Researcher: An arginine on a helix of this target, a TonB family protein from Fluviicola, meets a glutamate, a serine and a tyrosine of the starting 69-residue minibinder.

The target sequence is: MKATILVITLFLTTFTSAFAGHGDNSLDRIIHRKISYPESLREKGVEASVYVKVRILAENKLEILQIASDSEEMKAIIEKQVQQIKIKVPQSLVGNTFNYTFKFQVQK

The starting binder is: MLEKRRYEFDSREELRRFLDKVRRKAAELGISSENEPYEISIIEAESGNGNPYFIVTAYLPKKVFELLQ

Co-folded model of the target and the binder:
Amino acid sequence: MKATILVITLFLTTFTSAFAGHGDNSLDRIIHRKISYPESLREKGVEASVYVKVRILAENKLEILQIASDSEEMKAIIEKQVQQIKIKVPQSLVGNTFNYTFKFQVQK
Amino acid sequence: MLEKRRYEFDSREELRRFLDKVRRKAAELGISSENEPYEISIIEAESGNGNPYFIVTAYLPKKVFELLQ
Repeated sequence: MKATILVITLFLTTFTSAFAGHGDNSLDRIIHRKISYPESLREKGVEASVYVKVRILAENKLEILQIASDSEEMKAIIEKQVQQIKIKVPQSLVGNTFNYTFKFQVQK
Repeated sequence: MLEKRRYEFDSREELRRFLDKVRRKAAELGISSENEPYEISIIEAESGNGNPYFIVTAYLPKKVFELLQ
């Protein structure tokens, strides 16, 4: 039996799509490669979803605008991981926002 | 003794094939979660407009990894 908890799509409304969701492959790759399953939570079998919305403040700097999860412990750990990401992106992305959902699962 | 390796997949189909292959290769060696526990952790990552991306960490006996190559 899989317990799947999804971050609600309520985030889809009201946002200007001109900035959100461009899916810049280089930024996505940077973000995805810096996220890891916290070992302590993996060992306990904790599964969760984490939503993160970021804004690009400069070519080398991002800011977390929103973070949400069905697990407060996962949220706190992932927030720290994201805060430590060192980006290098084109000036054209500065001022834009991006969102990501990470779903953490353990398989047997 | 379990070894740790990381895999990345661009599709759920690739992920499912990998998981099925691990299960089959482990079974060929007589390995199951009950007698020699192993684990696979999965992060499904989605950007707002992107396709899902899977970051997988497999904790398997070395002999299972050798059959996956």

How do they fit together?

Modeller: All structures and binding outcomes here come from computation rather than experiment. That arginine is the target's R42. Beside it, the binder's second strand pairs backbone to backbone with the target strand running from N99 to Q107. Binder side chains also rest on the target's H32, Y37, F102 and F104.

Researcher: Does the binder substitution N51D compromise recognition of the target?

Modeller: No, predicted recognition is essentially unaffected. Neither asparagine nor aspartate at this third-strand position keeps a steady target contact, so the new charge has no obvious partner. The starting design remains the baseline.

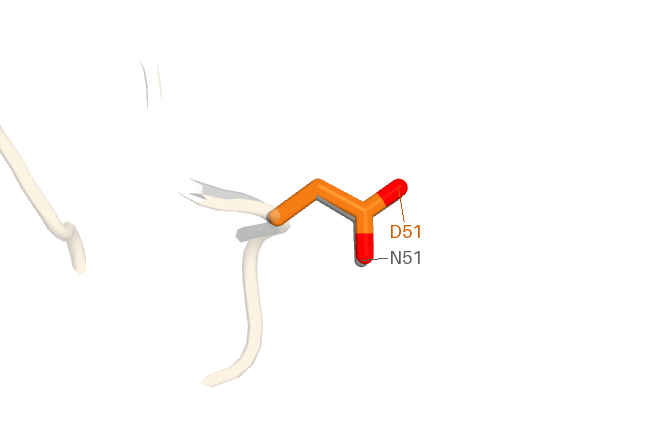
N51D, with the old side chain gray and the new one orange; target residues, blue in these close-ups, are too distant to appear here. These views use one predicted model apiece and draw its polar contacts as dashes; a bond that most other predictions lack is treated as absent in the text.

Researcher: What happens to binding when the binder carries I42R?

Modeller: Predicted binding deteriorates, so I42 stays. This second-strand isoleucine pairs its backbone with the target's Q105 and leans on Q107. Arginine keeps the pairing and adds a hydrogen bond and packing with Q105, but leaves Q107. The new contacts apparently cannot replace a compact hydrophobic fit.

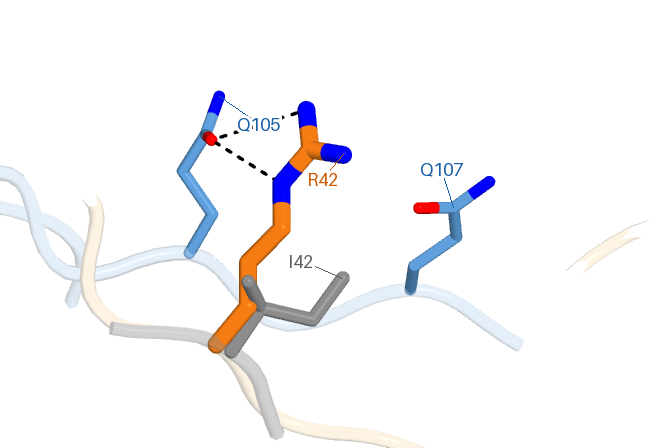
I42R beside the target's Q105 and Q107.

Researcher: With I43H, would the complex be more or less stable?

Modeller: Less stable, as modelled, so I43 stays. From the second strand, it nestles among the target's I35, S36, Y37, F102 and F104. Histidine hydrogen-bonds to the I35 backbone but loses S36 and Y37, and the pose shifts. This largely hydrophobic patch probably suits an aliphatic side chain better than a polar ring.

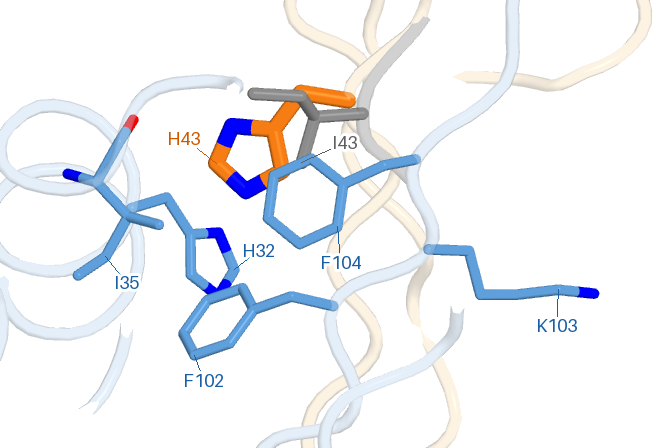
I43H among the target's H32, I35, F102 and F104, with the old binder laid onto the new pose.

Researcher: Does P52V compromise recognition?

Modeller: No, predicted recognition improves, and this candidate becomes the baseline. Neither residue steadily touches the target, so contacts don't explain the gain. Valine favors strands and has the backbone NH that proline lacks, which may steady the binder's third strand.

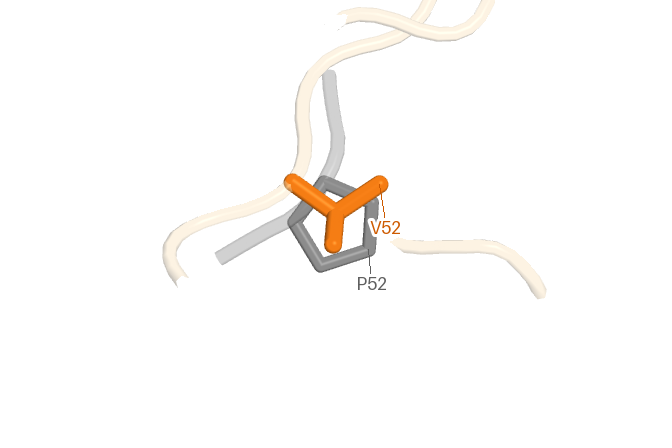
P52V, with no target residue near enough to draw.

Researcher: What happens to binding with R6Q?

Modeller: It is predicted to improve, and Q6 joins the baseline. The first-strand arginine hydrogen-bonds to the backbone of the target's I35, whereas glutamine has no lasting contact. Elsewhere, the binder's I43 gains a backbone hydrogen bond to target H32, and binder I55 meets target R33. Removing the arginine may let the binder settle more favorably.

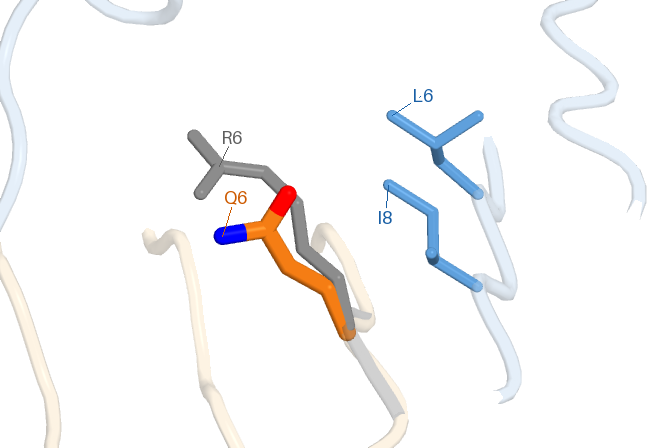
R6Q near the target's L6 and I8, with the old binder laid onto the new pose.

Researcher: Would E3N/A45Y/Y53L make the complex more or less stable?

Modeller: Less stable in the prediction, so the baseline stands. Binder position 3 has no steady contact either way, and Y45 touches the target's H32 and F102 as alanine does. Position 53 trades contacts with target N25 and R29 for H32. The pose shifts, breaking salt bridges to target R29 and R33. No single substitution can be blamed.

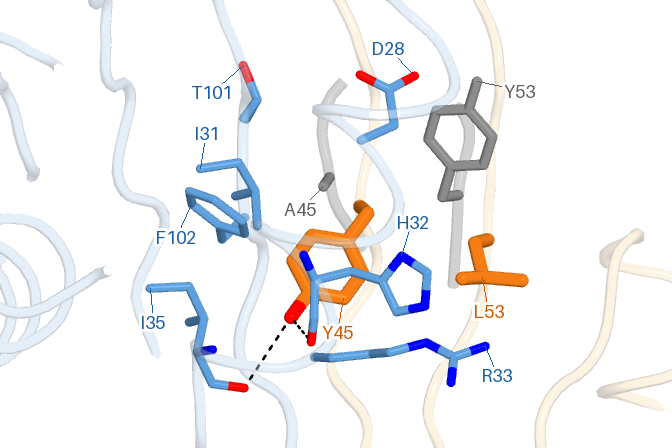
A45Y/Y53L with target residues including D28, H32, R33 and F102.

Researcher: Does E44P compromise recognition?

Modeller: Yes, predicted recognition suffers severely, and no reliable pose emerges. The binder's E44, which stays, lies mid-strand, resting on the target's K103 and pairing with its backbone. Proline cannot donate a backbone hydrogen bond and restricts the chain's geometry, so it probably disrupts the strand pairing.

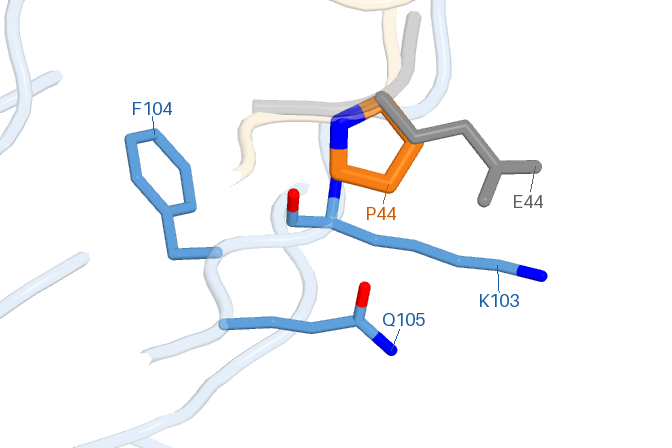
E44P laid onto the earlier design's pose, beside the target's K103, F104 and Q105.

Researcher: What happens to binding with V52P?

Modeller: Predicted binding deteriorates sharply, so V52 stays. Position 52 still has no steady target contact, but the pose shifts, and the binder's I43 and I55 lose their respective links to target H32 and R33. As with P52V, this suggests an indirect effect through the shape of the binder's sheet.

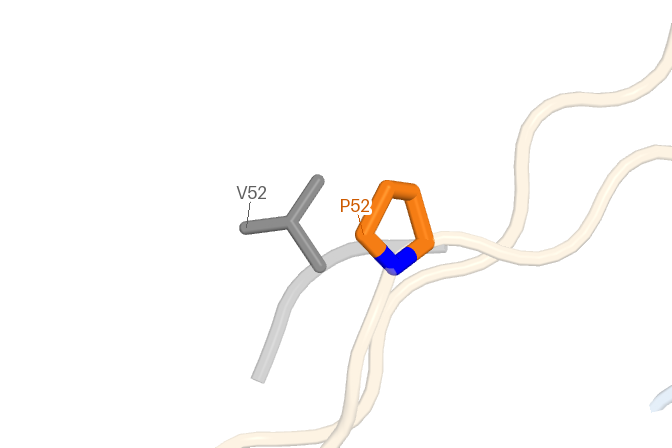
V52P, with no target residue within drawing range.

Researcher: If R5Y/I40N/I55N went in, would the complex be more or less stable?

Modeller: About equally stable, as computed, so none is kept. Binder position 5 has no steady contact either way. N40 preserves the backbone pairing with target Q107, which needs no particular side chain. N55 keeps target H32 but loses R33, while the binder's K4 and Y59 gain polar contacts with target E39. Gains and losses may cancel.

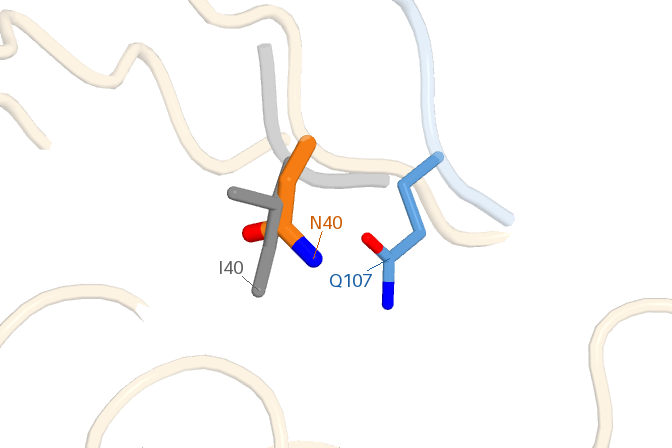
I40N beside the target's Q107.

Researcher: Does E8D compromise recognition?

Modeller: Yes, predicted recognition is compromised, and E8 stays. Both first-strand acids form a salt bridge with the target's R33, but aspartate packs against target T4 instead of R33. The pose shifts: binder Y53 gains hydrogen bonds, while binder I43 and I55 lose their links to target H32 and R33. The shorter acid may need a less favorable pose to reach its partner.

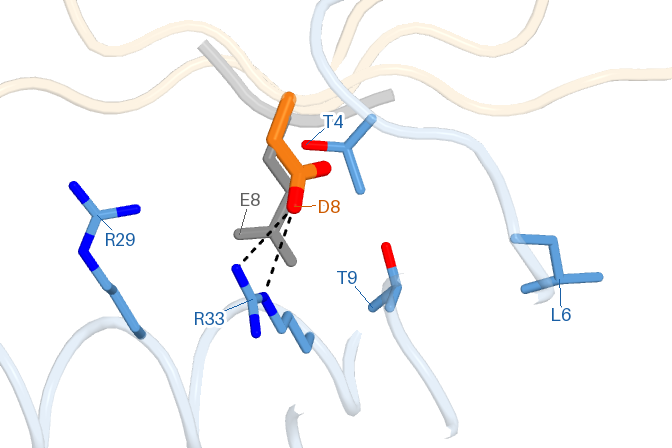
E8D with the target's T4, L6, T9, R29 and R33.

Researcher: What happens to binding with S41A/A45I/N51D?

Modeller: It is expected to improve, and all three enter the baseline. On the second strand, A41 keeps serine's contacts with the target's Y37 and R42, and I45 keeps alanine's with H32 and F102. Binder position 51 loses a hydrogen bond to target N25, and the pose shifts, shedding salt bridges to target R29 and R33. More hydrophobic surface against the aromatic rings may explain the gain. N51D alone is neutral in the starting design, but the individual contributions here are unresolved.

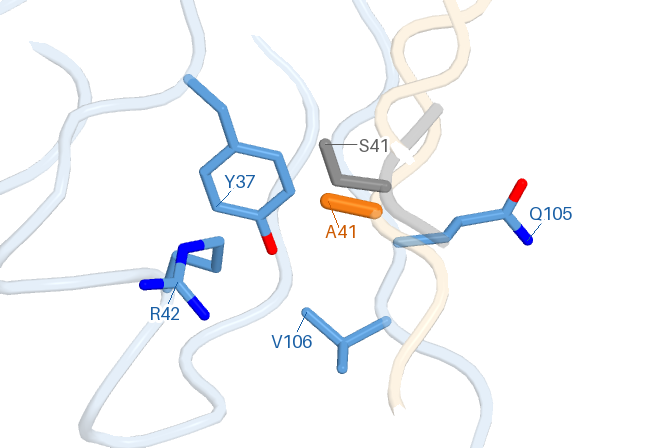
S41A among the target's Y37, R42, Q105 and V106.

Researcher: Would E46K leave the complex more or less stable?

Modeller: About equally stable in the prediction, so E46 remains. Either residue pairs its backbone with the target's T101. Tolerance of a charge reversal suggests that this second-strand position contributes mainly through its backbone.

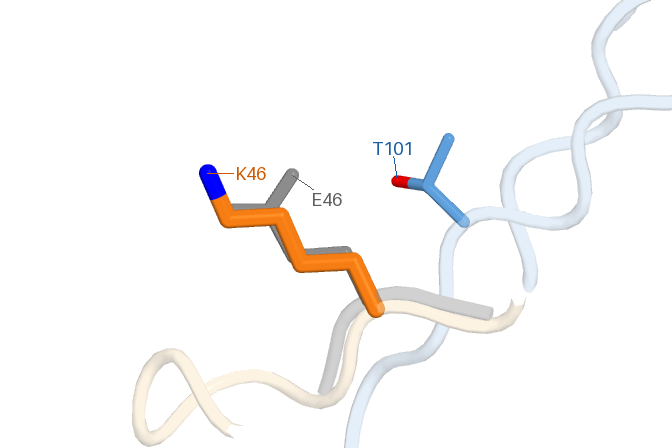
E46K beside the target's T101.

Researcher: Does D20E compromise recognition?

Modeller: No, modelled recognition is about the same, and the baseline stands. This position on the binder's first helix keeps its charge, and neither acid makes a lasting target contact.

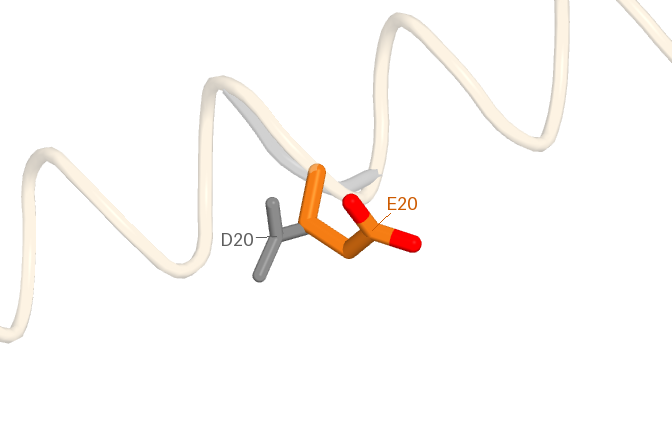
D20E, with the old binder laid onto the new pose and no target residue close enough to show.

Researcher: What happens to binding with Q6E?

Modeller: Predicted binding stays level, and Q6 remains. Neither side chain holds on to the target. That fits the idea that R6Q helps by removing arginine, with little owed to glutamine itself.

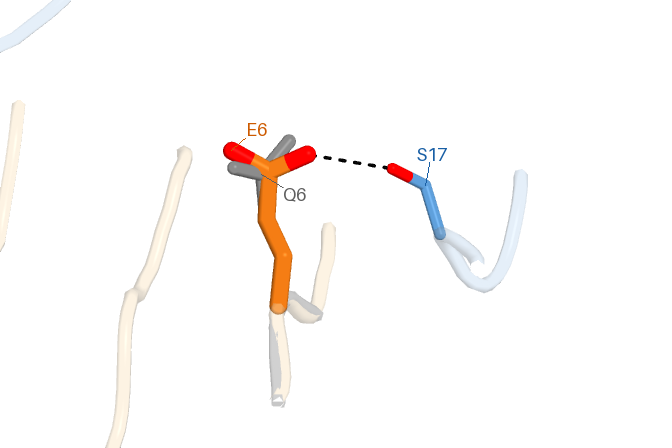
Q6E near the target's S17, with the old binder laid onto the new pose.

Researcher: With S47Y, would the complex be more or less stable?

Modeller: About equally stable, as modelled, so S47 stays. At the end of the second strand, serine touches the target's Y100. Tyrosine also reaches target H22 and D28, but binder I45 loses target H32, which may offset the added contact.

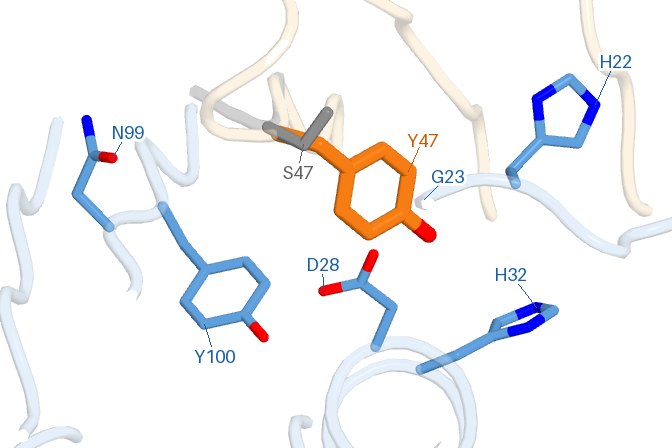
S47Y near the target's H22, D28, H32 and Y100, with the old binder laid onto the new pose.

Researcher: Does G48T compromise recognition?

Modeller: No, predicted recognition is essentially unchanged, and G48 stays. This loop glycine already pairs with the backbone of the target's N99. Threonine keeps the pairing and bonds to N99 through its hydroxyl too. Such bonds may gain little because they replace bonds to water.

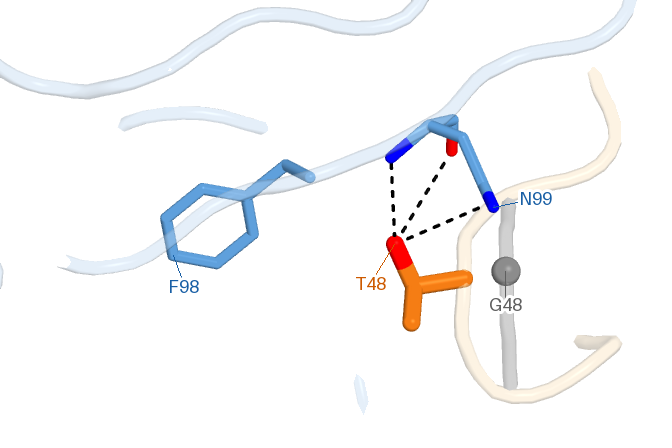
G48T beside the target's F98 and N99.

Researcher: What happens to binding with I40H?

Modeller: It is expected to stay level, so I40 remains. Histidine retains the backbone pairing with the target's Q107 and adds a side-chain hydrogen bond to that backbone, while binder E39 stops packing against target R42. Together with the candidate containing I40N, this suggests a tolerant position.

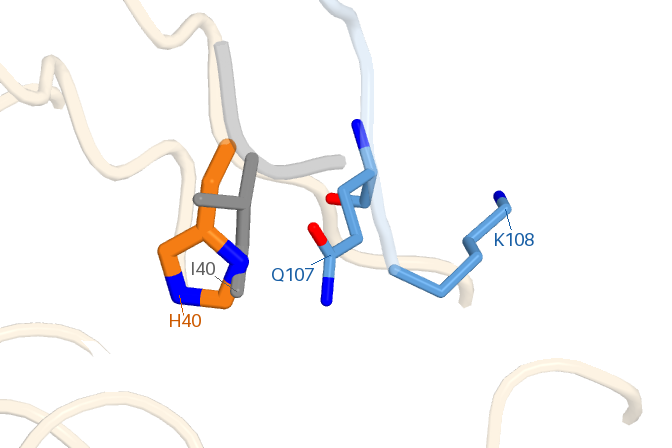
I40H beside the target's Q107 and K108.

Researcher: Would L19F/E39D/E44D make the complex more or less stable?

Modeller: Less stable, as computed, so the baseline stands. On the binder's helix, F19 rests against target Q107, which leucine only grazes. D39 keeps the salt bridge to target R42 and adds one to K108, but no longer packs against R42 or V106. D44 keeps its backbone bond to target K103 but loses the packing. Binder I42 also moves from target Q107 to Q105, and binder D51 approaches the like-charged target D28. The shorter acids may sacrifice useful packing, though no substitution is isolated.

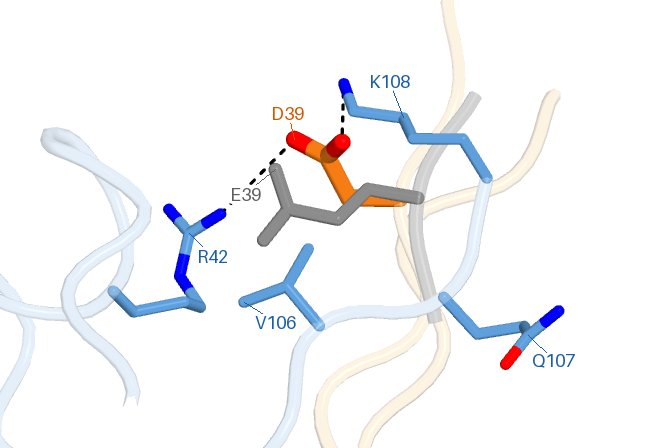
E39D with the target's R42, V106, Q107 and K108.

Researcher: Which design comes out best overall?

Modeller: The one carrying R6Q/S41A/A45I/N51D/P52V. It is predicted to bind far better than the start, with a confidently modelled interface.

Its sequence is: MLEKRQYEFDSREELRRFLDKVRRKAAELGISSENEPYEIAIIEIESGNGDVYFIVTAYLPKKVFELLQ

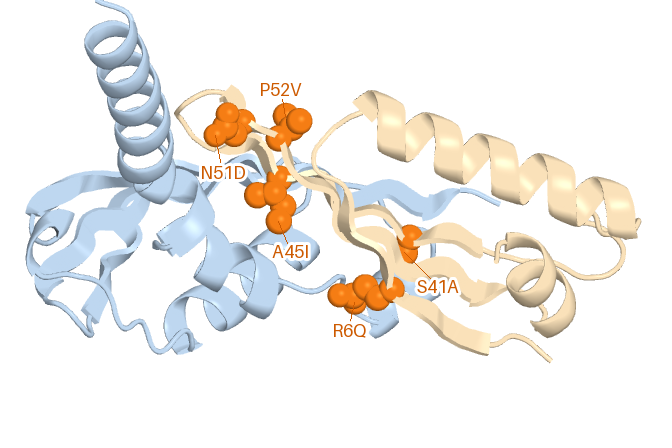
The whole final complex, with the target pale blue, the binder pale orange and side chains that differ from the start as orange spheres.

Researcher: What does this target want from a binder?

Modeller: The predictions favor an unbroken strand pairing, with binder positions 40, 42, 44, 46 and 48 bonded to the backbones of target Q107, Q105, K103, T101 and N99. Positions 40, 46, 47 and 48 tolerate the replacements tried.

They favor hydrophobic side chains along that strand: isoleucine at 42 against target Q107, and at 43 against target Y37 and F104. With support only from combined substitutions, they also favor alanine at 41 by target Y37, isoleucine at 45 against target H32 and F102, and glutamates at 39 and 44, long enough to lie against target R42 and K103. From the third strand, the binder's Y53 and I55 cover target H32, and its Y59 meets target R42.

Away from the main contacts, they favor valine at binder position 52, glutamine or glutamate at 6, and glutamate over aspartate at 8. They disfavor proline at 44 or 52 most strongly, and also arginine at 42 and histidine at 43, where an added hydrogen bond comes with weaker predicted binding.